# Shaping a minibinder against a gamma-glutamyl-gamma-aminobutyrate hydrolase family protein

The target is a gamma-glutamyl-gamma-aminobutyrate hydrolase family protein from Actinomycetes.

Target sequence: MSSLNSAERARRPLIGVTGRRSSAGRLTVEPRYRHLEFDMHYSDFPTRLSAEGAIVVQIPYEASGIDLIERLDGIVISGGQDVHPETLGIDAAPTDPDCDLRRDAHEIELISGAVELDTPLLGVCRGMQMLNVALGGTLVPDLATIGIDHRSPGQDIADETHPVRTATDSTVFEIYGAHVEVNSLHHQAVDRLGPHLNACGWAPDGVVEAVEMSGRPIVGIQWHPEWRRKDPVFAWLVQVALARKEALDGVA

Starting binder sequence: RALTLEEAQQRMIDATSEDEVLAAFAKANRAAGGDEDKLKLLFRAYNEYQKTGTTDKVREILS

Folding the sequences together gives this model.
Amino acid sequence: MSSLNSAERARRPLIGVTGRRSSAGRLTVEPRYRHLEFDMHYSDFPTRLSAEGAIVVQIPYEASGIDLIERLDGIVISGGQDVHPETLGIDAAPTDPDCDLRRDAHEIELISGAVELDTPLLGVCRGMQMLNVALGGTLVPDLATIGIDHRSPGQDIADETHPVRTATDSTVFEIYGAHVEVNSLHHQAVDRLGPHLNACGWAPDGVVEAVEMSGRPIVGIQWHPEWRRKDPVFAWLVQVALARKEALDGVA
Amino acid sequence: RALTLEEAQQRMIDATSEDEVLAAFAKANRAAGGDEDKLKLLFRAYNEYQKTGTTDKVREILS
């Protein structure tokens, strides 16, 4: 039995993953290197996506525009630092010193292009929040100010701390079923959803934990699937990316 | 071909839908080339559009 078509495996989907730009001083004690910067994401993203059959690349801030996005079969907007207050329309200094307006602008450009080209996109944690903001929504800048805590105290980052209930007619329901137990490591959350986004997953306290564009392969989730023991969302992203690639290429 | 910042800003002003504003904003962000002062101006304009649903304040901010 031919379990794999060699031509189909050779044309594996190309998925880009965003990351942050950080000072080398966070990675080395050598004073002469402190002015240098590194681009990084947690290696769990390429590990999980590669295990599902994708070719994975990191997207630096300089790689953008519709001609880049046309070359990608899928995009992950990864987790990371707080969304900059300027991005949120808040006249305040960031409380997270790692906020990076350049990253916010870059990810909005990628989201805009993915929406234009119907490129499969997964926003993770910060990435879900950026998906919402790029499409005109708002965030709760700090859940603690409204008496809500979604940061797991003192536990393993993989520990499942609350359920998420999913909307029956959603892509997230197709991926996870009616309920999924998730980890939780965030203090910002979506507030008002942008037009074209639908909430499709909720924590028991009503915090929106998943969003999607109806009928499109564009999904955001608030938990960290890359740190769970396993999570079906990576298989989903790779599968929709491959299906889209094959449809565009006309390959049987 | 890449738009200049001025061309992308004018598209934000002339946009007639949310999709058009977002697309123009994304192109303007690209044209700003990581310049934080330019990015702050663009974000203020985009956020005013999101609040009001019109490009009147976008024109005011970007002019």

All structures and outcomes here are computed predictions, with no binding measured.

## Alanine in place of Gly34

What does alanine do in place of Gly34, in a loop of the binder?

Result: The mutant comes out level with the starting design in the prediction. Glycine only grazes the target's Arg102, whereas alanine rests against it, but the binder's Leu39 loses contact with the target's Ala105. Gain and loss may cancel, and the starting sequence remains the working design.

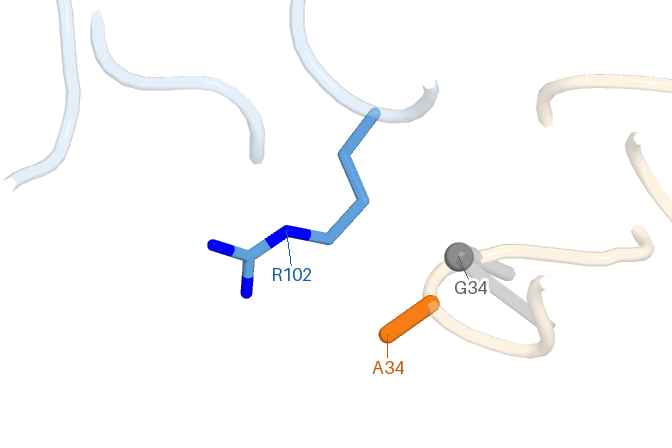
Alanine in place of Gly34 beside the target's Arg102, with the old side chain gray, the new one orange and target residues blue. Throughout, dashed lines are the polar contacts of just the one model drawn; the discussion ignores those that don't recur across predictions.

## Glutamine in place of Phe43

How does the binder fare with glutamine in place of Phe43, on its third helix?

Result: It comes out behind in the prediction. The phenylalanine ring lies against the target's Glu86, Thr87, Leu101, Asp104, Ala105 and Ile108, while the mutant has no reliable placement. A polar amide probably suits the greasy part of this patch poorly.

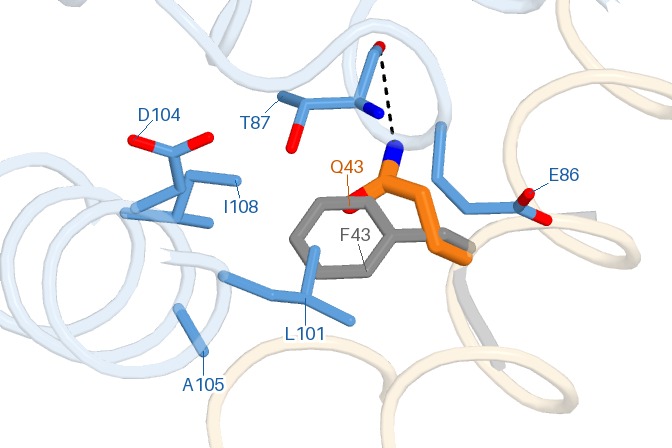
Glutamine in place of Phe43, with the target's Glu86, Thr87, Leu101, Asp104, Ala105 and Ile108.

## Tyrosine in place of Lys40

What follows from tyrosine in place of Lys40, on the same helix?

Result: The prediction puts this mutant far behind. Lysine lies along the target's Glu86 and Leu101, and tyrosine's contacts cannot be trusted. A broad, rigid ring may not fit where a flexible chain does.

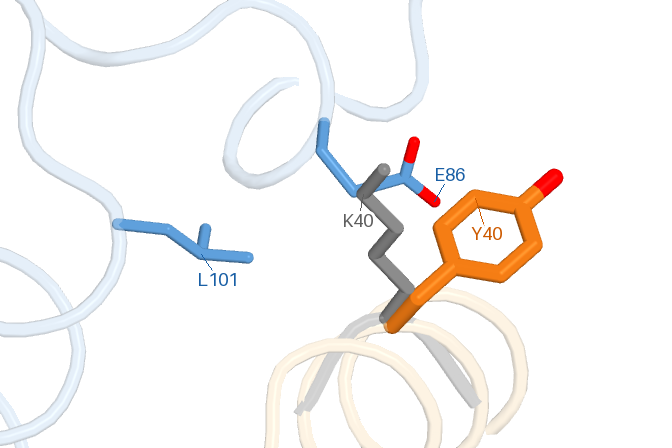
Tyrosine in place of Lys40, overlaid on the earlier pose, with the target's Glu86 and Leu101.

## Glutamine in place of Asn47

Does it matter if the binder has glutamine in place of Asn47?

Result: It does, and the mutant comes out behind in the prediction. Asparagine hydrogen-bonds to the backbone of the target's Glu86 and sits against Gly89. The mutant's pose is uncertain, but one extra carbon could carry the amide past its partner.

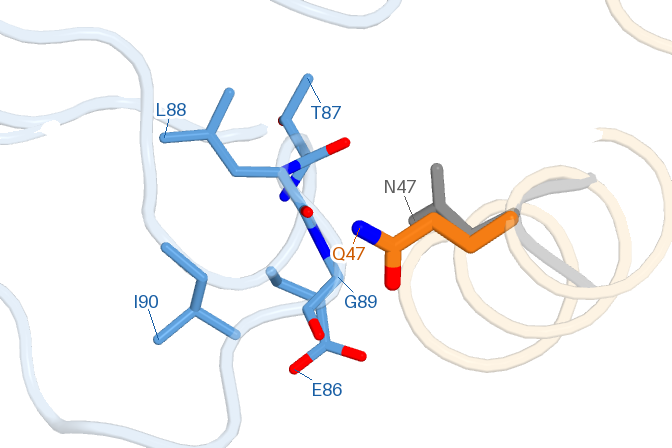
Glutamine in place of Asn47, overlaid on the earlier pose, with target residues Glu86 through Ile90.

## Glutamate in place of Leu39 and Tyr46

What happens with glutamate in place of both Leu39 and Tyr46 on the binder's third helix?

Result: The pair comes out far behind in the prediction, with no dependable pose. Leucine nestles against the target's Leu101, Arg102 and Ala105, while tyrosine only brushes Val133, Ala134 and Gly136. Charges beside these largely nonpolar surfaces may be costly, though neither change can be blamed alone.

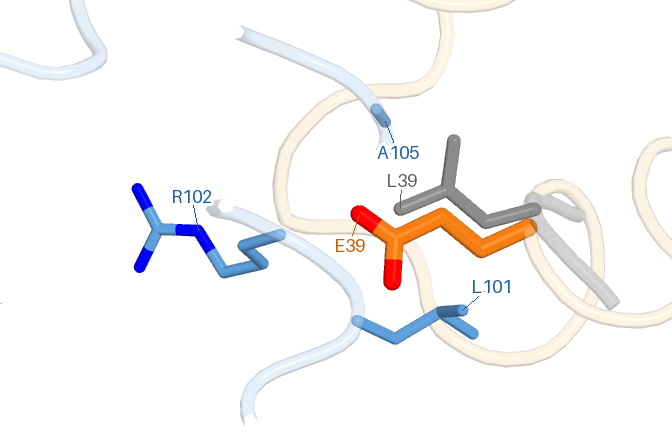
Glutamate in place of Leu39, overlaid on the earlier pose, with the target's Leu101, Arg102 and Ala105.

## Leucine in place of Phe43

How does leucine do in place of the binder's Phe43?

Result: The mutant falls behind in the prediction, and its position on the target is unclear. Leucine is nonpolar but shorter and branched, and may not span the patch from the target's Thr87 to Ile108 as the ring does. Greasiness alone seems insufficient.

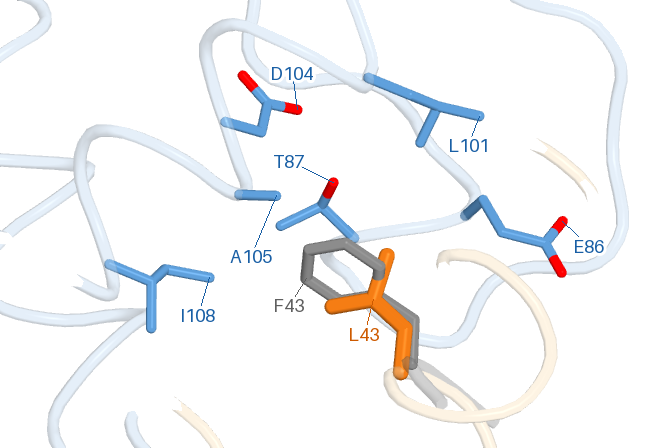
Leucine in place of Phe43, with the target's Glu86, Thr87, Leu101, Asp104, Ala105 and Ile108.

## Alanine in place of Glu36

What is the effect of alanine in place of Glu36, on the binder's third helix?

Result: In the prediction, the mutant comes out behind. Glutamate has only a glancing contact with the target's Leu101, and the mutant lacks a settled pose. The contacts do not explain this loss.

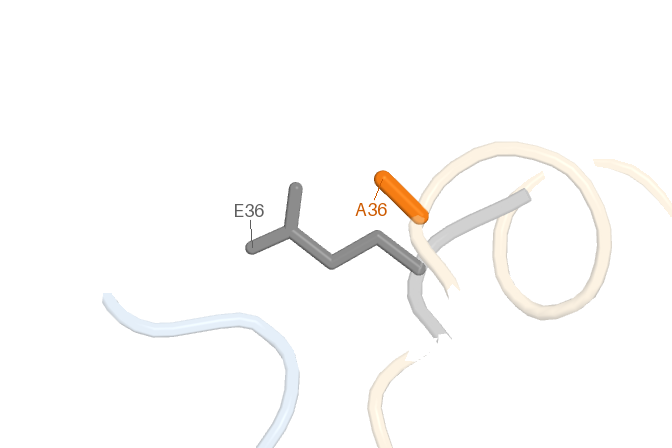
Alanine in place of Glu36, with no target residue near enough to be drawn.

## Valine in place of Arg30

On the binder's second helix, what comes of valine in place of Arg30?

Result: This change leaves the mutant behind in the prediction. Arginine hydrogen-bonds to the target's Ser64 and lies against Glu109. Valine cannot be placed with confidence, and it lacks the reach, hydrogen-bond donors and positive charge that probably suit this acidic area.

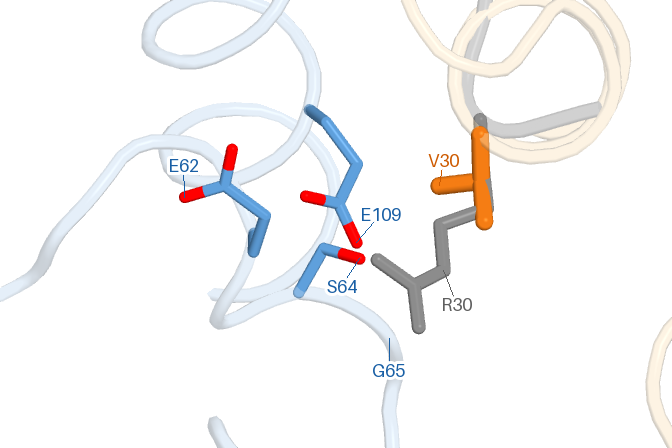
Valine in place of Arg30, with the target's Glu62, Ser64, Gly65 and Glu109.

## Glycine in place of Lys40

How does the binder respond to glycine in place of Lys40?

Result: The prediction has it about even with the working design, which stays as it is. Lysine's packing on the target's Glu86 and Leu101 dwindles to a faint touch. Those contacts therefore seem dispensable, and tyrosine's problem is more likely its bulk than the loss of lysine.

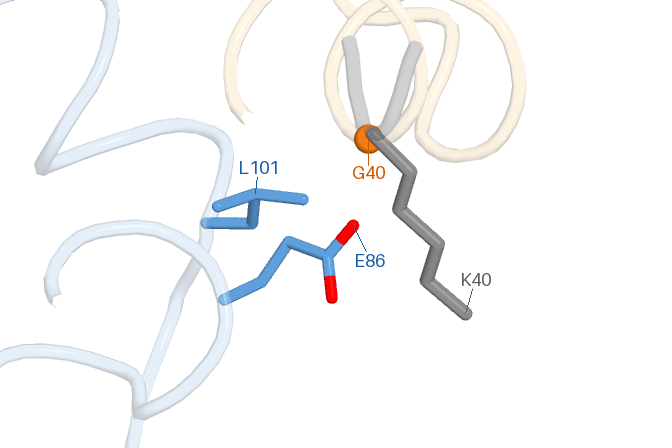
Glycine in place of Lys40, with the target's Glu86 and Leu101.

## Tyrosine in place of Leu22

What about tyrosine in place of Leu22, on the binder's second helix?

Result: The mutant comes out behind in the prediction. Leucine makes a nonpolar contact with the target's Ala134, while tyrosine yields no trustworthy pose. Its longer ring and hydroxyl may be hard to accommodate there.

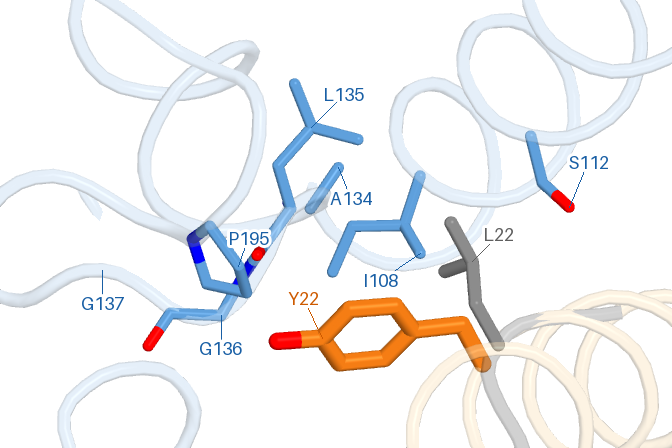
Tyrosine in place of Leu22, with the target's Ile108, Ser112, Ala134 through Gly137, and Pro195.

## Methionine in place of Phe25, aspartate in place of Asn47

Where does the binder stand with methionine in place of Phe25 and aspartate in place of Asn47?

Result: It stands far behind in the prediction, its placement unresolved. Phe25 rests on the target's Ile108, and Asn47 bonds to the backbone of the target's Glu86. Methionine gives up the flat ring, while aspartate cannot donate a side-chain hydrogen bond and brings negative charge near a glutamate. Either or both could be responsible.

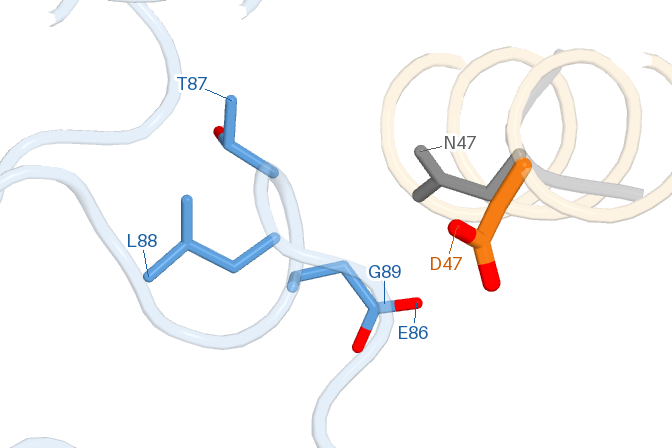
Aspartate in place of Asn47, overlaid on the earlier pose, with target residues Glu86 through Gly89.

## Arginine in place of Lys27

What does arginine do in place of Lys27, on the binder's second helix?

Result: The mutant comes out ahead in the prediction and becomes the working design. Lysine has no lasting contact with the target, whereas arginine forms a salt bridge with the target's Glu116. Both are positive, so the gain probably reflects arginine's longer reach and its ability to offer a carboxylate several hydrogen bonds.

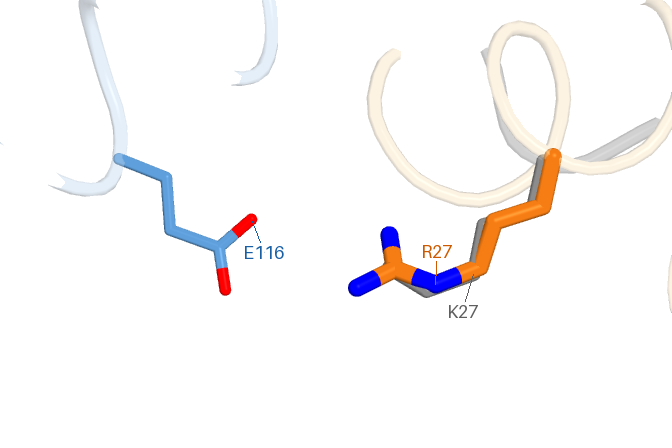
Arginine in place of Lys27, with the target's Glu116.

## Lysine in place of Ala23

One turn away on that helix, how does lysine fare in place of Ala23?

Result: The prediction places it far behind the working design. Alanine just skims the target's Ser112, and the mutant has no clear pose. Lysine may crowd this spot or compete with the binder's Arg27 for the target's Glu116.

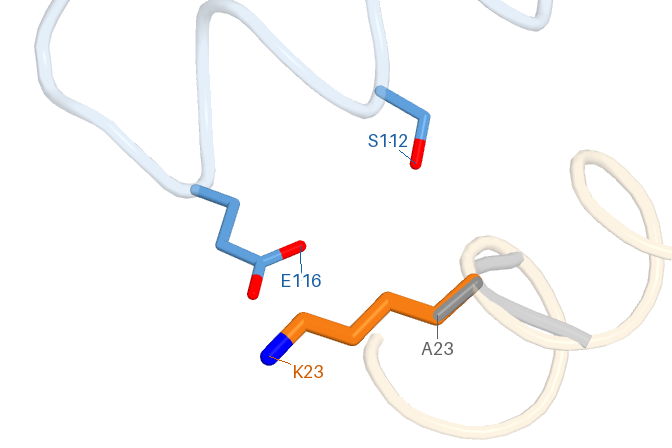
Lysine in place of Ala23, with the target's Ser112 and Glu116.

## Methionine in place of Phe43

With Arg27 in the binder, what follows from methionine in place of Phe43?

Result: This mutant comes out far behind in the prediction and cannot be docked with confidence. The ring covers the patch around the target's Leu101, Ala105 and Ile108. In this version of the binder, a slimmer, more flexible chain may be too little to anchor it there.

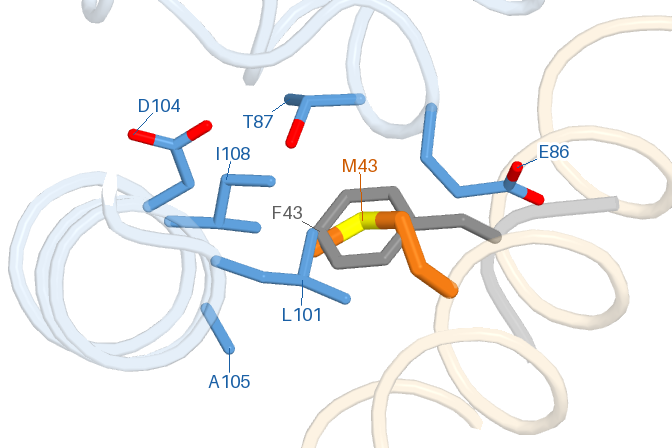
Methionine in place of Phe43, with the target's Glu86, Thr87, Leu101, Asp104, Ala105 and Ile108.

## Isoleucine in place of Leu39

What happens with isoleucine in place of the binder's Leu39?

Result: Far behind is where the prediction puts it, again without a reliable pose. Leucine fits against the target's Leu101, Arg102 and Ala105. Isoleucine has the same size but branches nearer the backbone, which suggests that shape matters here.

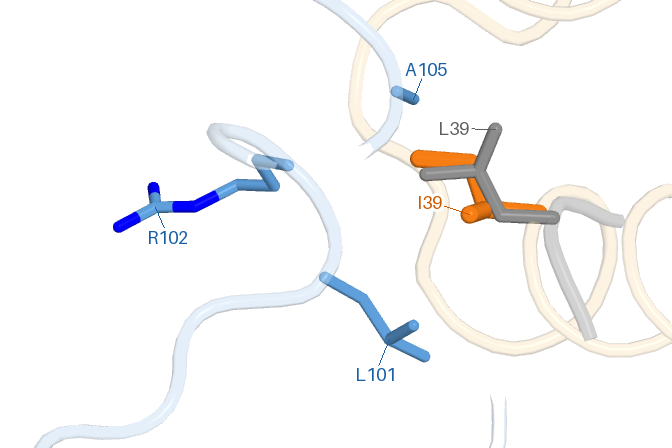
Isoleucine in place of Leu39, with the target's Leu101, Arg102 and Ala105.

## Valine in place of Ala26

How does valine do in place of Ala26, on the binder's second helix?

Result: The mutant trails the working design in the prediction. Alanine sits against the target's Glu109, and valine's contacts are uncertain. Its two extra methyl groups may hold the helices apart, and valine is also less at home in a helix.

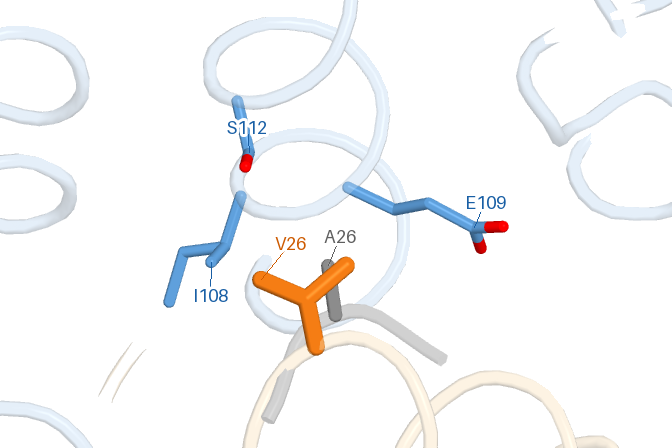
Valine in place of Ala26, with the target's Ile108, Glu109 and Ser112.

## Leucine in place of Asn29, arginine in place of Lys57

What comes of leucine in place of Asn29 on the binder's second helix, together with arginine in place of Lys57 on its fourth?

Result: The pair comes out far ahead in the prediction, and both changes enter the working design. Asparagine packs only against the target's Ala105, while leucine also reaches Ile108 and Glu109, although the binder's Ala26 loses its contact with Glu109. Neither residue at position 57 holds a contact with the target. Wider nonpolar packing is a plausible explanation, but the changes are not tested separately.

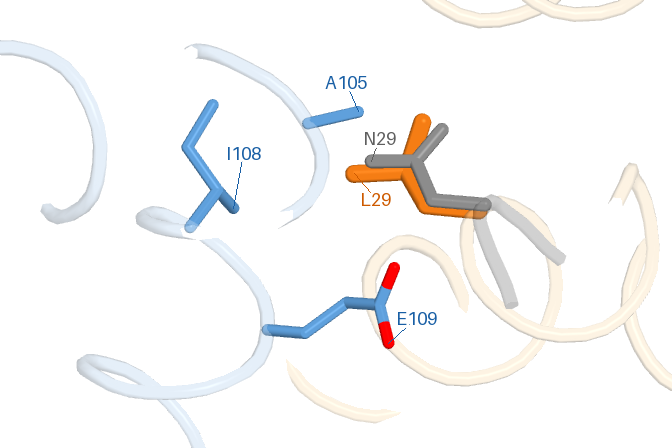
Leucine in place of Asn29, with the target's Ala105, Ile108 and Glu109.

## Methionine in place of Phe43, alongside Leu29 and Arg57

Now that the binder carries Leu29 and Arg57, how does methionine fare in place of Phe43?

Result: It comes out ahead in the prediction and is kept. In this background the ring contacts the target's Thr87, Leu101, Asp104, Ala105 and Ile108, and methionine trades Asp104 for Glu86 while retaining the rest. The same change falls far behind without Leu29 and Arg57, so its effect depends on that pair. Perhaps Leu29, which also covers Ala105 and Ile108, supplies enough anchoring for a flexible neighbor to become useful.

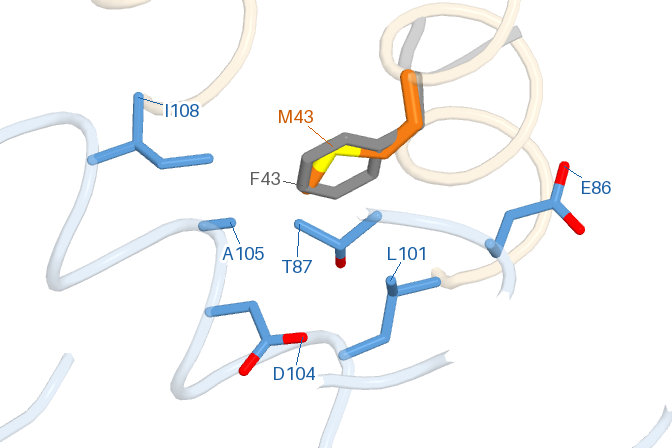
Methionine in place of Phe43, with the target's Glu86, Thr87, Leu101, Asp104, Ala105 and Ile108.

## What this target wants from a binder

The best design overall carries Arg27, Leu29, Met43 and Arg57. It comes out far ahead of the start in the prediction, with a confidently modelled interface.

Final binder sequence: RALTLEEAQQRMIDATSEDEVLAAFARALRAAGGDEDKLKLLMRAYNEYQKTGTTDRVREILS

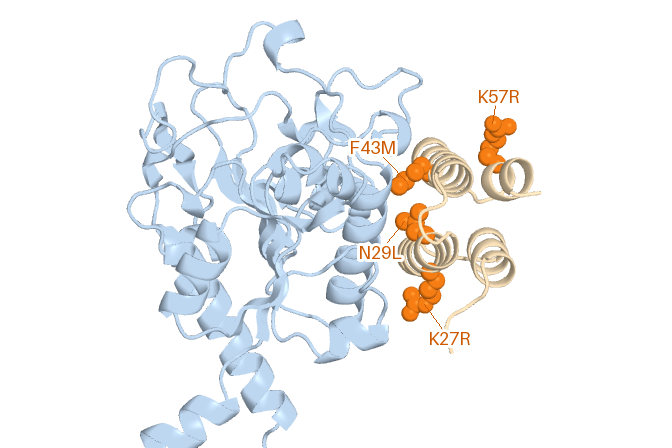
The final complex, with the target pale blue, the binder pale orange and side chains that differ from the start as orange spheres.

The predictions favor nonpolar side chains over the target's Leu101, Ala105 and Ile108, supplied by the binder's Phe25, Leu29, Leu39 and Met43. Position 39 does better with leucine than isoleucine. At position 43, phenylalanine leads every alternative tried until Leu29 and Arg57 are present, when methionine overtakes it.

Around this center, they favor arginines that reach acidic residues. The binder's Arg27 pairs with the target's Glu116, and in the final model Arg30 pairs with the target's Asp67. Position 47 prefers asparagine to glutamine, and its backbone partner on the target shifts from Glu86 to Thr87. At the edge, the binder's Tyr46 hydrogen-bonds to the backbone of the target's Ala134, while its Glu18, Leu22 and Gln50 rest on the target's Pro195, Ser112 and Gly136, respectively.

The predictions argue against tyrosine at binder positions 22 and 40, lysine for Ala23, valine for Ala26 or Arg30, and alanine for Glu36. Both double changes that add acidic residues also fare badly, though the charges' share is unknown. Overall, they favor a closely fitted nonpolar center, small residues at 23 and 26, and well-placed arginines at the rim.